# Reading a nanobody interface, mutation by mutation

A tyrosine on a helix of the target, flanked by leucines, met framework and loop residues of the starting nanobody alike. That target was a carboxymuconolactone decarboxylase-like domain-containing protein from Bacillota. All structures here were modeled, so every effect on binding is a prediction rather than a measurement.

Target sequence: MVDNCFGDYYTRQGLNYQERELMTFCYLAAQGGVEPQLEGHAEANIQNGNDYLFLIKVISQNLPLIGYPRSLNALRCATEAKAKVEEQ

Starting nanobody: QVQLQESGGGLVQAGGSLRLSCAASGRTFNTLFNGWFRQAPGKEREFVAAIISDGGSTYDADSVKGRFAISRDNAKNTVYLQMNSLKPEDTAVYYCAALQLDEESGKYTLTQYWGQGTQVTVSS

Here is the predicted structure of the unmutated complex.
């Protein structure tokens, strides 16, 4: 989006809702052991513009930081969230 | 839909090296991660190292960091674990793993595949 055509308001804002939800999802994936919260935030991401395949890419790029077990857990939660969203 | 075959295990003296191989056959194009795990007698299987299939980036468990290196040869569909400075504590059955994402009609399935395992024994 064009940030400077609307003045400083848009260029000085922090993270928007989508970016904050993505950051929260990534934090929970790295923490581990919080599957209900992780699935819920995956669901929120999918419903708000960070679709399932994008989350898969994000989790995959996090592998070097969090390792295989936590990445697998996050992938499972995102996949369950995708199935839930498709039921609606 | 993918079969994994480990090789390269054996008996080695402490301080020595081994290279494990994991040959993948079947439908490998949808693999997200490859990894190595190990299981010592009486213990749970534990993560050792992983590699993402399309970026080549890796992650090593703290217990092996600096001593083990995972790599992949895409042309051969083979994943390697180079194990250096081996210790008796590294004695275990080593398993390779592949995590695959399958898609059919908009439905996604994650499946983790395992090899048979290869024994690594490190004597003092």
């Amino acid at each position: 989006m064009v940030d400077n055509c609307f003045g400083d308001y848009y260029t000085r804002q922090g993270l928007n809702y989508q970016e904050r939800e993505l950051m929260t999802f990534c934090y929970l994936a790295a923490q581990g052991g919080v599957e209900p919260q992780l699935e819920g935030h995956a669901e929120a991401n999918i419903q708000n513009g960070n679709d399932y395949l994008f989350l898969i890419k994000v989790i995959s790029q996090n592998l070097p930081l969090i390792g295989y077990p936590r990445s697998l857990n996050a992938l499972r939660c995102a996949t369950e969230a995708k199935a839930k969203v498709e039921e609606q | 839909q993918v079969q994994l075959q480990e090789s390269g295990g054996g008996l080695v003296q402490a301080g020595g090296s081994l290279r494990l191989s994991c040959a993948a056959s079947g439908r490998t194009f949808n693999t997200l991660f490859n990894g190595w795990f190990r299981q010592a007698p009486g213990k749970e299987r534990e993560f050792v190292a992983a590699i993402i299939s399309d970026g080549g980036s890796t992650y090593d468990a703290d217990s092996v960091k600096g001593r083990f290196a995972i790599s992949r040869d895409n042309a051969k569909n083979t994943v390697y674990l180079q194990m250096n400075s081996l210790k008796p504590e590294d004695t275990a059955v080593y398993y390779c793993a592949a995590l695959q994402l399958d898609e059919e009609s908009g439905k996604y399935t994650l499946t983790q595949y395992w090899g048979q395992g290869t024994q690594v024994t490190v004597s003092s």

Residues are numbered sequentially along each chain, not by an antibody scheme. Each round mutated the parent, meaning the best design up to then, and was compared with it.

## Round 1: F33H

The F33H variant was predicted to lose affinity. In CDR1, F33 had rested against target S60, L63, Y68, S71 and L75. Histidine hydrogen-bonded to S60 and kept Y68 but left the others, while binder L101 lost target I56. The new bond apparently did not repay the lost hydrophobic contact, and the parent stayed.

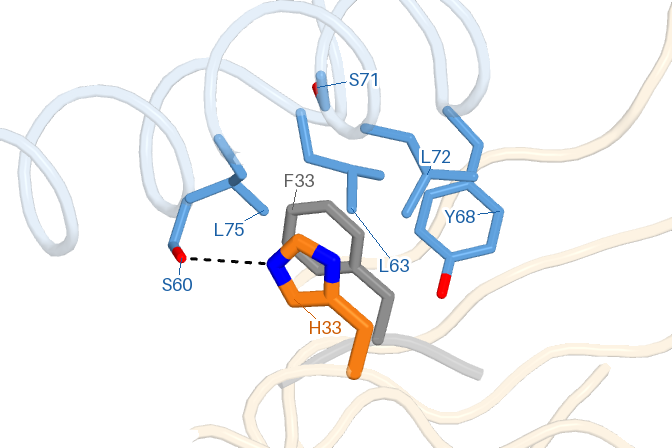
F33H near target S60, L63, Y68, S71, L72 and L75, with the old side chain gray, the new one orange and target residues blue. Here and below, any dashes link polar atoms that lie close in one sampled model; a bond that most other predictions lack is treated as absent in the text.

## Round 2: A97P

In the model, A97P looked like a severe downgrade. A97, at the base of CDR3, had only grazed target Y68, and the variant could not be placed reliably. Proline lacks a backbone NH and may have disturbed the strand supporting the loop.

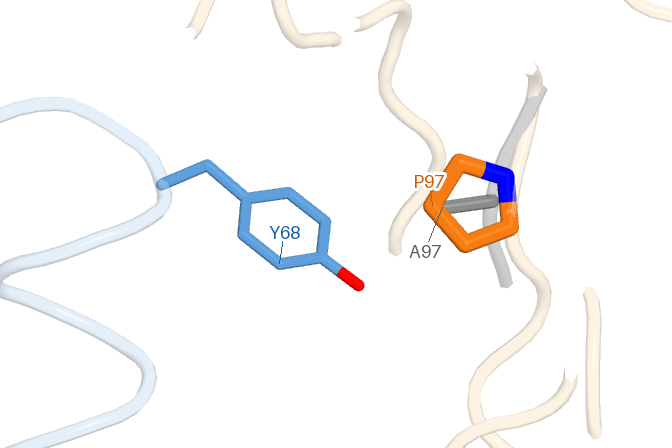
A97P laid onto the earlier design's pose, beside target Y68.

## Round 3: L110F

Predicted affinity for L110F was badly compromised. L110 in CDR3 had lain against target L75 and R76, but phenylalanine gave no trustworthy complex. Its rigid ring was probably too bulky for that space.

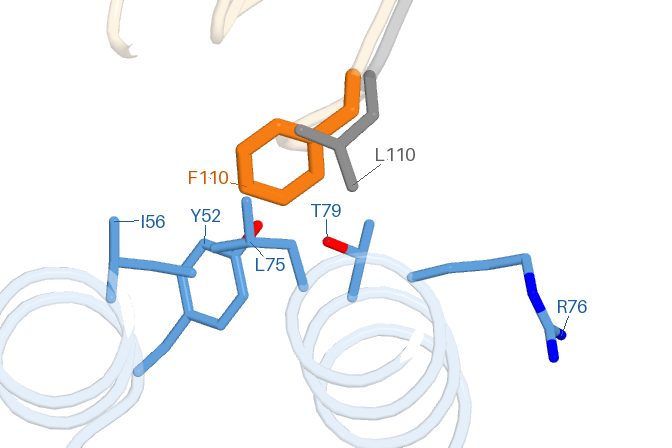
L110F near target Y52, I56, L75, R76 and T79.

## Round 4: I52K

I52K was expected to weaken binding. Binder I52, in CDR2, had contacted target L63, whereas lysine reached S60 instead. A charged side chain was presumably a poor neighbor for that leucine, and the mutation was dropped.

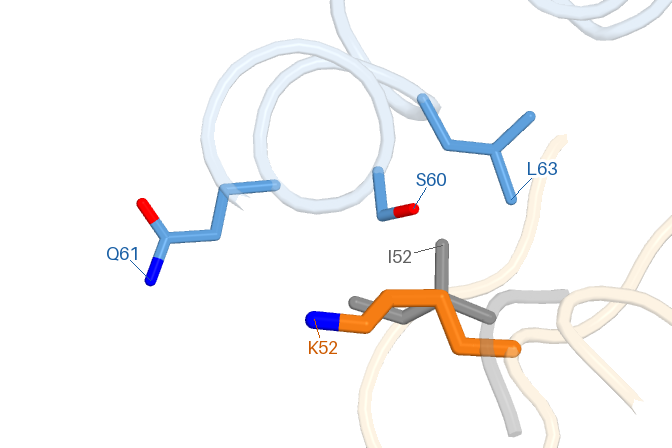
I52K near target S60, Q61 and L63.

## Round 5: A50W

Computationally, A50W looked like a wash. A50 in CDR2 had touched target Y68, and tryptophan added L63. However, binder F33 lost Y68 and S71, and binder I52 lost L63. The large ring seemed to displace its neighbors' contacts, and it was not kept.

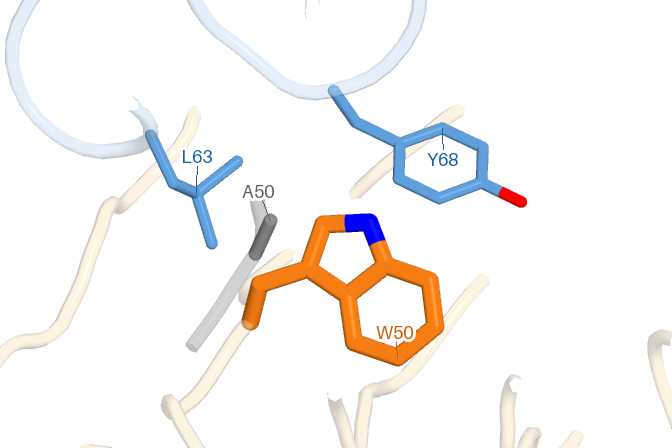
A50W near target L63 and Y68.

## Round 6: I51D

Modeled affinity for I51D was severely impaired. I51 in CDR2 had made no lasting contact with the target, yet the variant had no reliable binding pose. This position usually faces the nanobody core, where a charge could unsettle the loop.

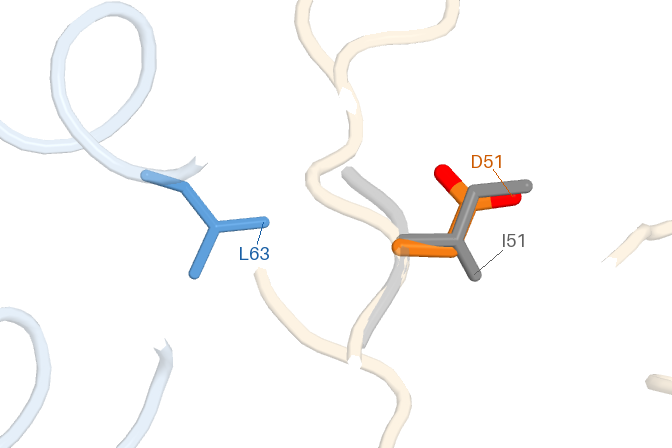
I51D laid onto the earlier design's pose, near target L63.

## Round 7: L32F

The L32F variant was predicted to lose much of its affinity. L32 in CDR1 had nestled against target I56 and L75, and phenylalanine left the pose uncertain. As at position 110, an aromatic ring may not have fitted where leucine did.

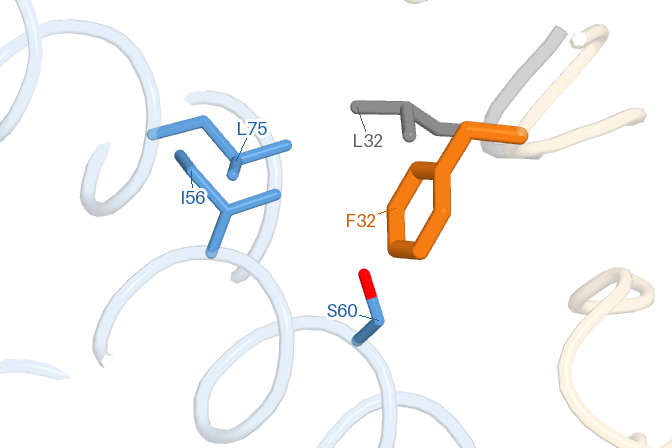
L32F laid onto the earlier design's pose, near target I56, S60 and L75.

## Round 8: N34L

When modeled, N34L made little difference. N34 in CDR1 had brushed target Y68; leucine found no consistent partner, and binder F33 lost target S71. Position 34 seemed peripheral, and the starting design remained the parent.

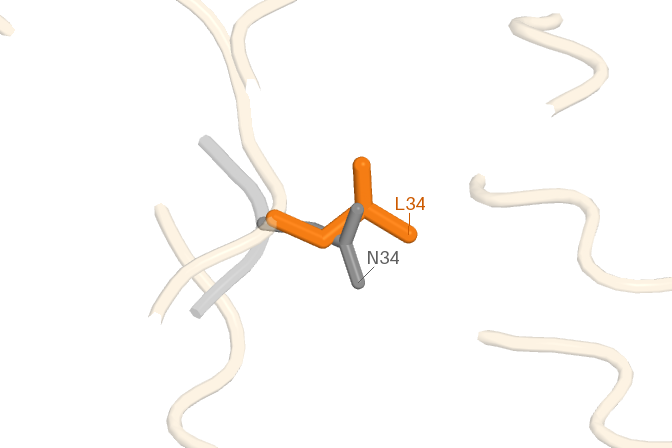
N34L with the old binder laid onto the new pose, and no target residue near enough to draw.

## Round 9: L99V/Q112E

Predicted affinity for L99V/Q112E was improved, and both CDR3 mutations were carried forward. Valine kept the contact L99 had made with target L72. Q112 had leaned on target Y68 and hydrogen-bonded to it, whereas glutamate formed a salt bridge with target R76. Binder F33 lost target S60. Charge pairing was a plausible contributor, but neither mutation was tested alone, so neither could take the credit.

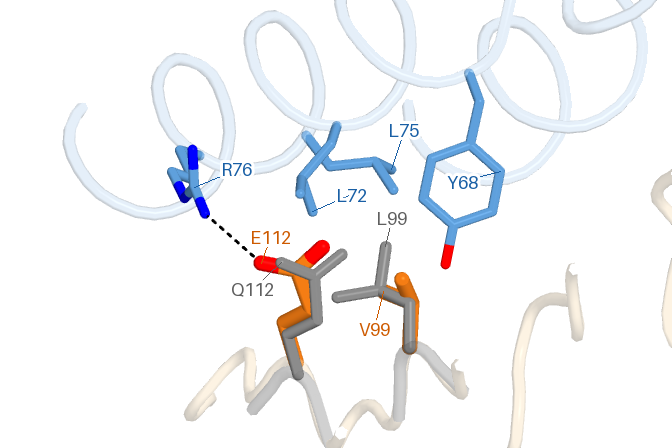
L99V/Q112E near target Y68, L72, L75 and R76.

## Round 10: I52V

I52V was predicted to gain affinity and became the parent. In the previous parent's model, binder I52 had touched target S60, while valine reached both S60 and L63. Shorter by one carbon but still nonpolar, it probably fitted more snugly.

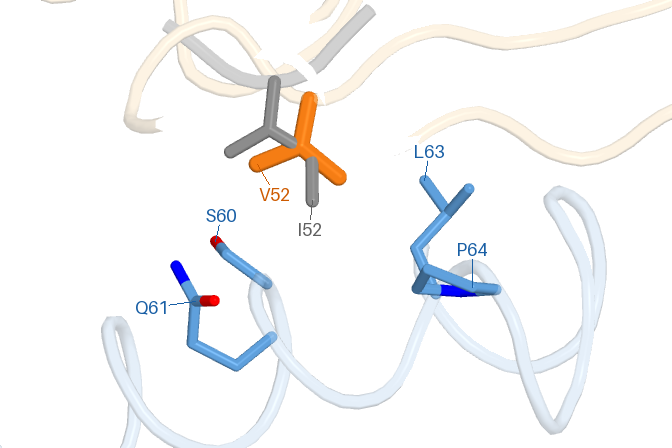
I52V near target S60, Q61, L63 and P64.

## Round 11: Y59F

In the computed comparison, Y59F came out even. Both rings at this CDR2 position lay over target P64 and G67, suggesting that the hydroxyl added little. Tyrosine stayed.

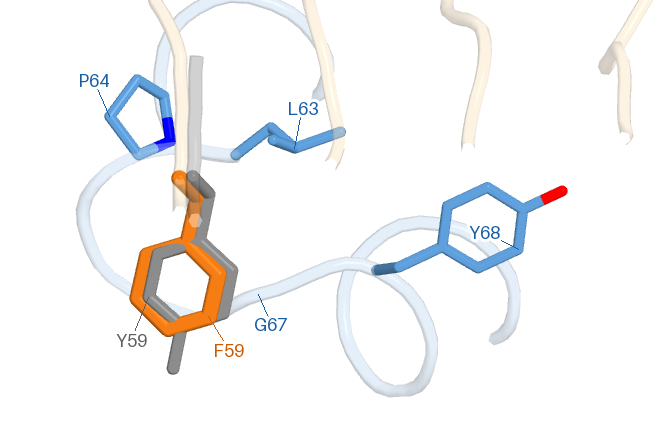
Y59F near target L63, P64, G67 and Y68.

## Round 12: L110I

Modeled affinity for L110I was improved, and the mutation was kept. Isoleucine contacted target L75 and R76 just as leucine had, while binder L101 lost target I56, so the contacts did not explain the gain. Together with L110F, the result suggested a site sensitive to side-chain shape.

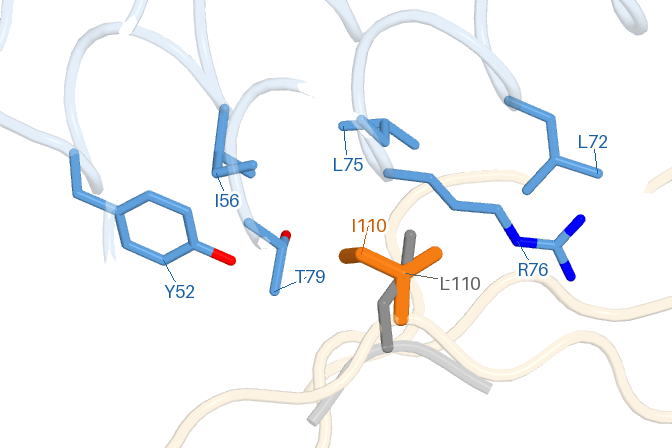
L110I near target Y52, I56, L72, L75, R76 and T79.

## Round 13: T58V

The T58V variant was expected to keep the parent's affinity. Threonine and valine at this CDR2 position both only skimmed target P64, so their differing polarity probably mattered little. Threonine was retained.

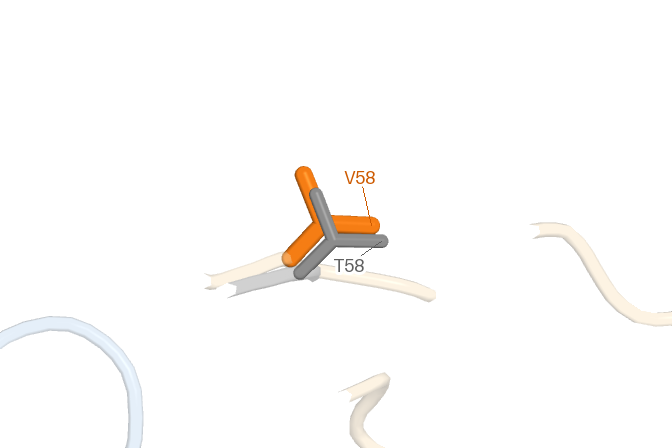
T58V, with no target residue near enough to draw.

## Round 14: V52T

In the model, V52T looked like a downgrade. Threonine kept valine's contact with target L63 but lost S60, and a backbone hydrogen bond between binder D54 and target Q61 disappeared. Binder L101 and E112 gained contacts with target I56 and Y68, respectively, evidently without compensating. Because threonine and valine are nearly the same shape, the hydroxyl was the likely problem, and valine stayed.

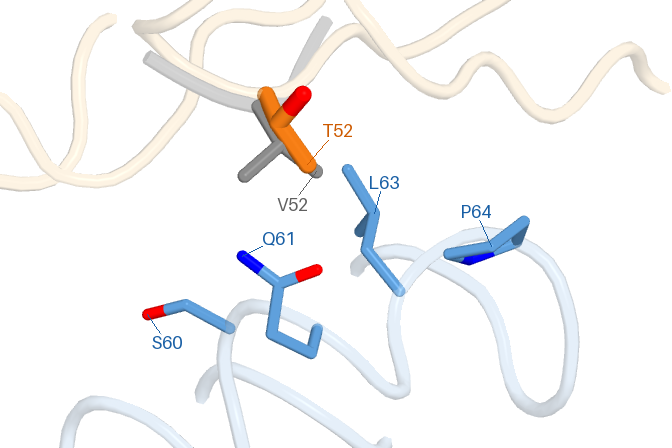
V52T near target S60, Q61, L63 and P64.

## Round 15: F33I/N34S

Predicted affinity for F33I/N34S was essentially unaltered, and neither mutation was adopted. Isoleucine kept target L63 and Y68 but gave up S71 and L75. Serine lacked N34's faint contact with Y68, while binder E112 gained contact with that ring. Set beside F33H, this hinted that nonpolar character at position 33 mattered more than aromaticity, although the second mutation and different parent blurred the comparison.

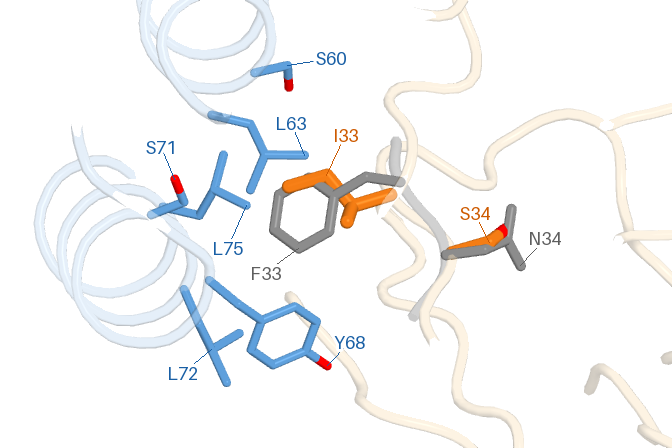
F33I/N34S near target S60, L63, Y68, S71, L72 and L75.

## Round 16: D102E

D102E was predicted to bind about as well as the parent. Neither acid at this CDR3 position engaged the target persistently, and binder V52 lost target L63. The extra length apparently reached nothing useful, so aspartate stayed.

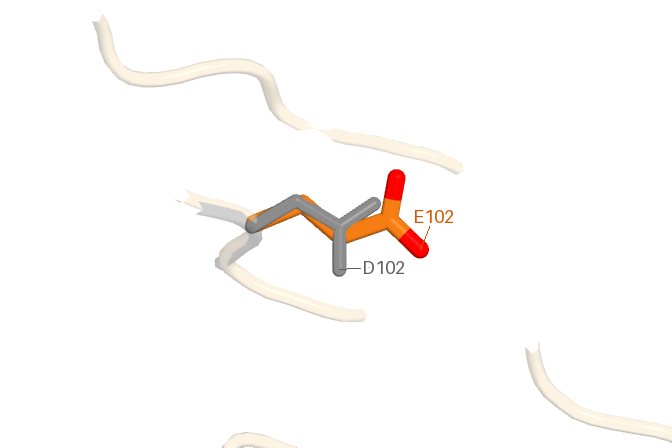
D102E, with no target residue near enough to draw.

## Round 17: Y59R

When modeled, Y59R looked like an upgrade, and it was kept. Arginine preserved tyrosine's contacts with target P64 and G67 and added hydrogen bonds to the backbone of P64 and L65. Carbonyls at the end of a helix often lack partners, and a guanidinium group can supply them. That would explain a gain where phenylalanine brought none.

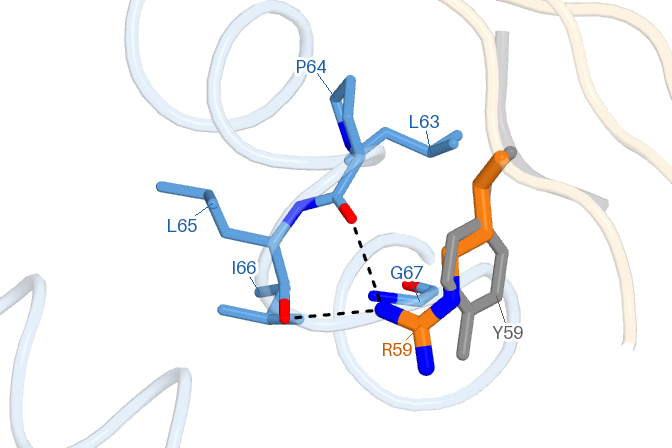
Y59R near target L63, P64, L65, I66 and G67.

## The resulting design

The best design carried I52V/Y59R/L99V/L110I/Q112E. It was predicted to bind far better than the start, with a confidently modeled interface.

Final nanobody: QVQLQESGGGLVQAGGSLRLSCAASGRTFNTLFNGWFRQAPGKEREFVAAIVSDGGSTRDADSVKGRFAISRDNAKNTVYLQMNSLKPEDTAVYYCAAVQLDEESGKYTITEYWGQGTQVTVSS

In this model, E112 hydrogen-bonded to target Y68, and the salt bridge of round 9 was absent, a reason not to rely on that pairing.

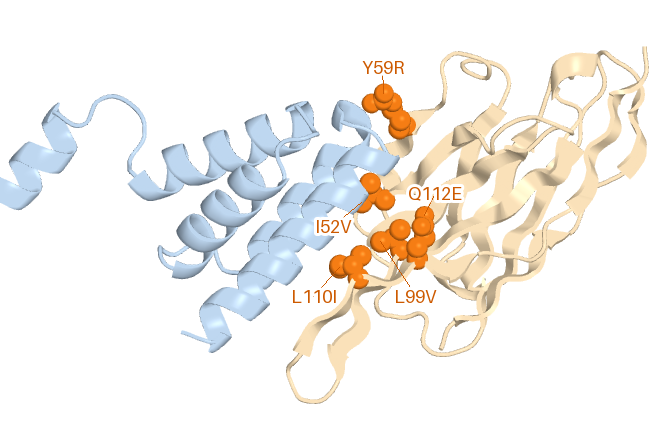
The final complex, with the target pale blue, the binder pale orange and side chains that differ from the start as orange spheres.

## What this target wants from a binder

The predictions favored nonpolar coverage of the target's helical face. Target Y68 was surrounded by binder F33, V99 and framework F37 and F47. Target L63 met binder F33, A50 and V52, while target L75 met binder L32, F33 and I110. Binder L101 and Y108 covered target Y52, although neither was varied.

Among the side chains tried, the models preferred leucine at binder position 32, a hydrophobic residue at 33, valine at 52 and isoleucine at 110. They rewarded arginine at 59, where it reached the target's backbone, and V99 with E112 as a pair. The substitutions at 34, 50, 58 and 102 offered no predicted gain.

The predictions argued against phenylalanine at 32 or 110, histidine at 33, and lysine or threonine at 52. They also strongly disfavored aspartate at 51 and proline at 97, positions that had little contact with the target but probably held the binding loops in place.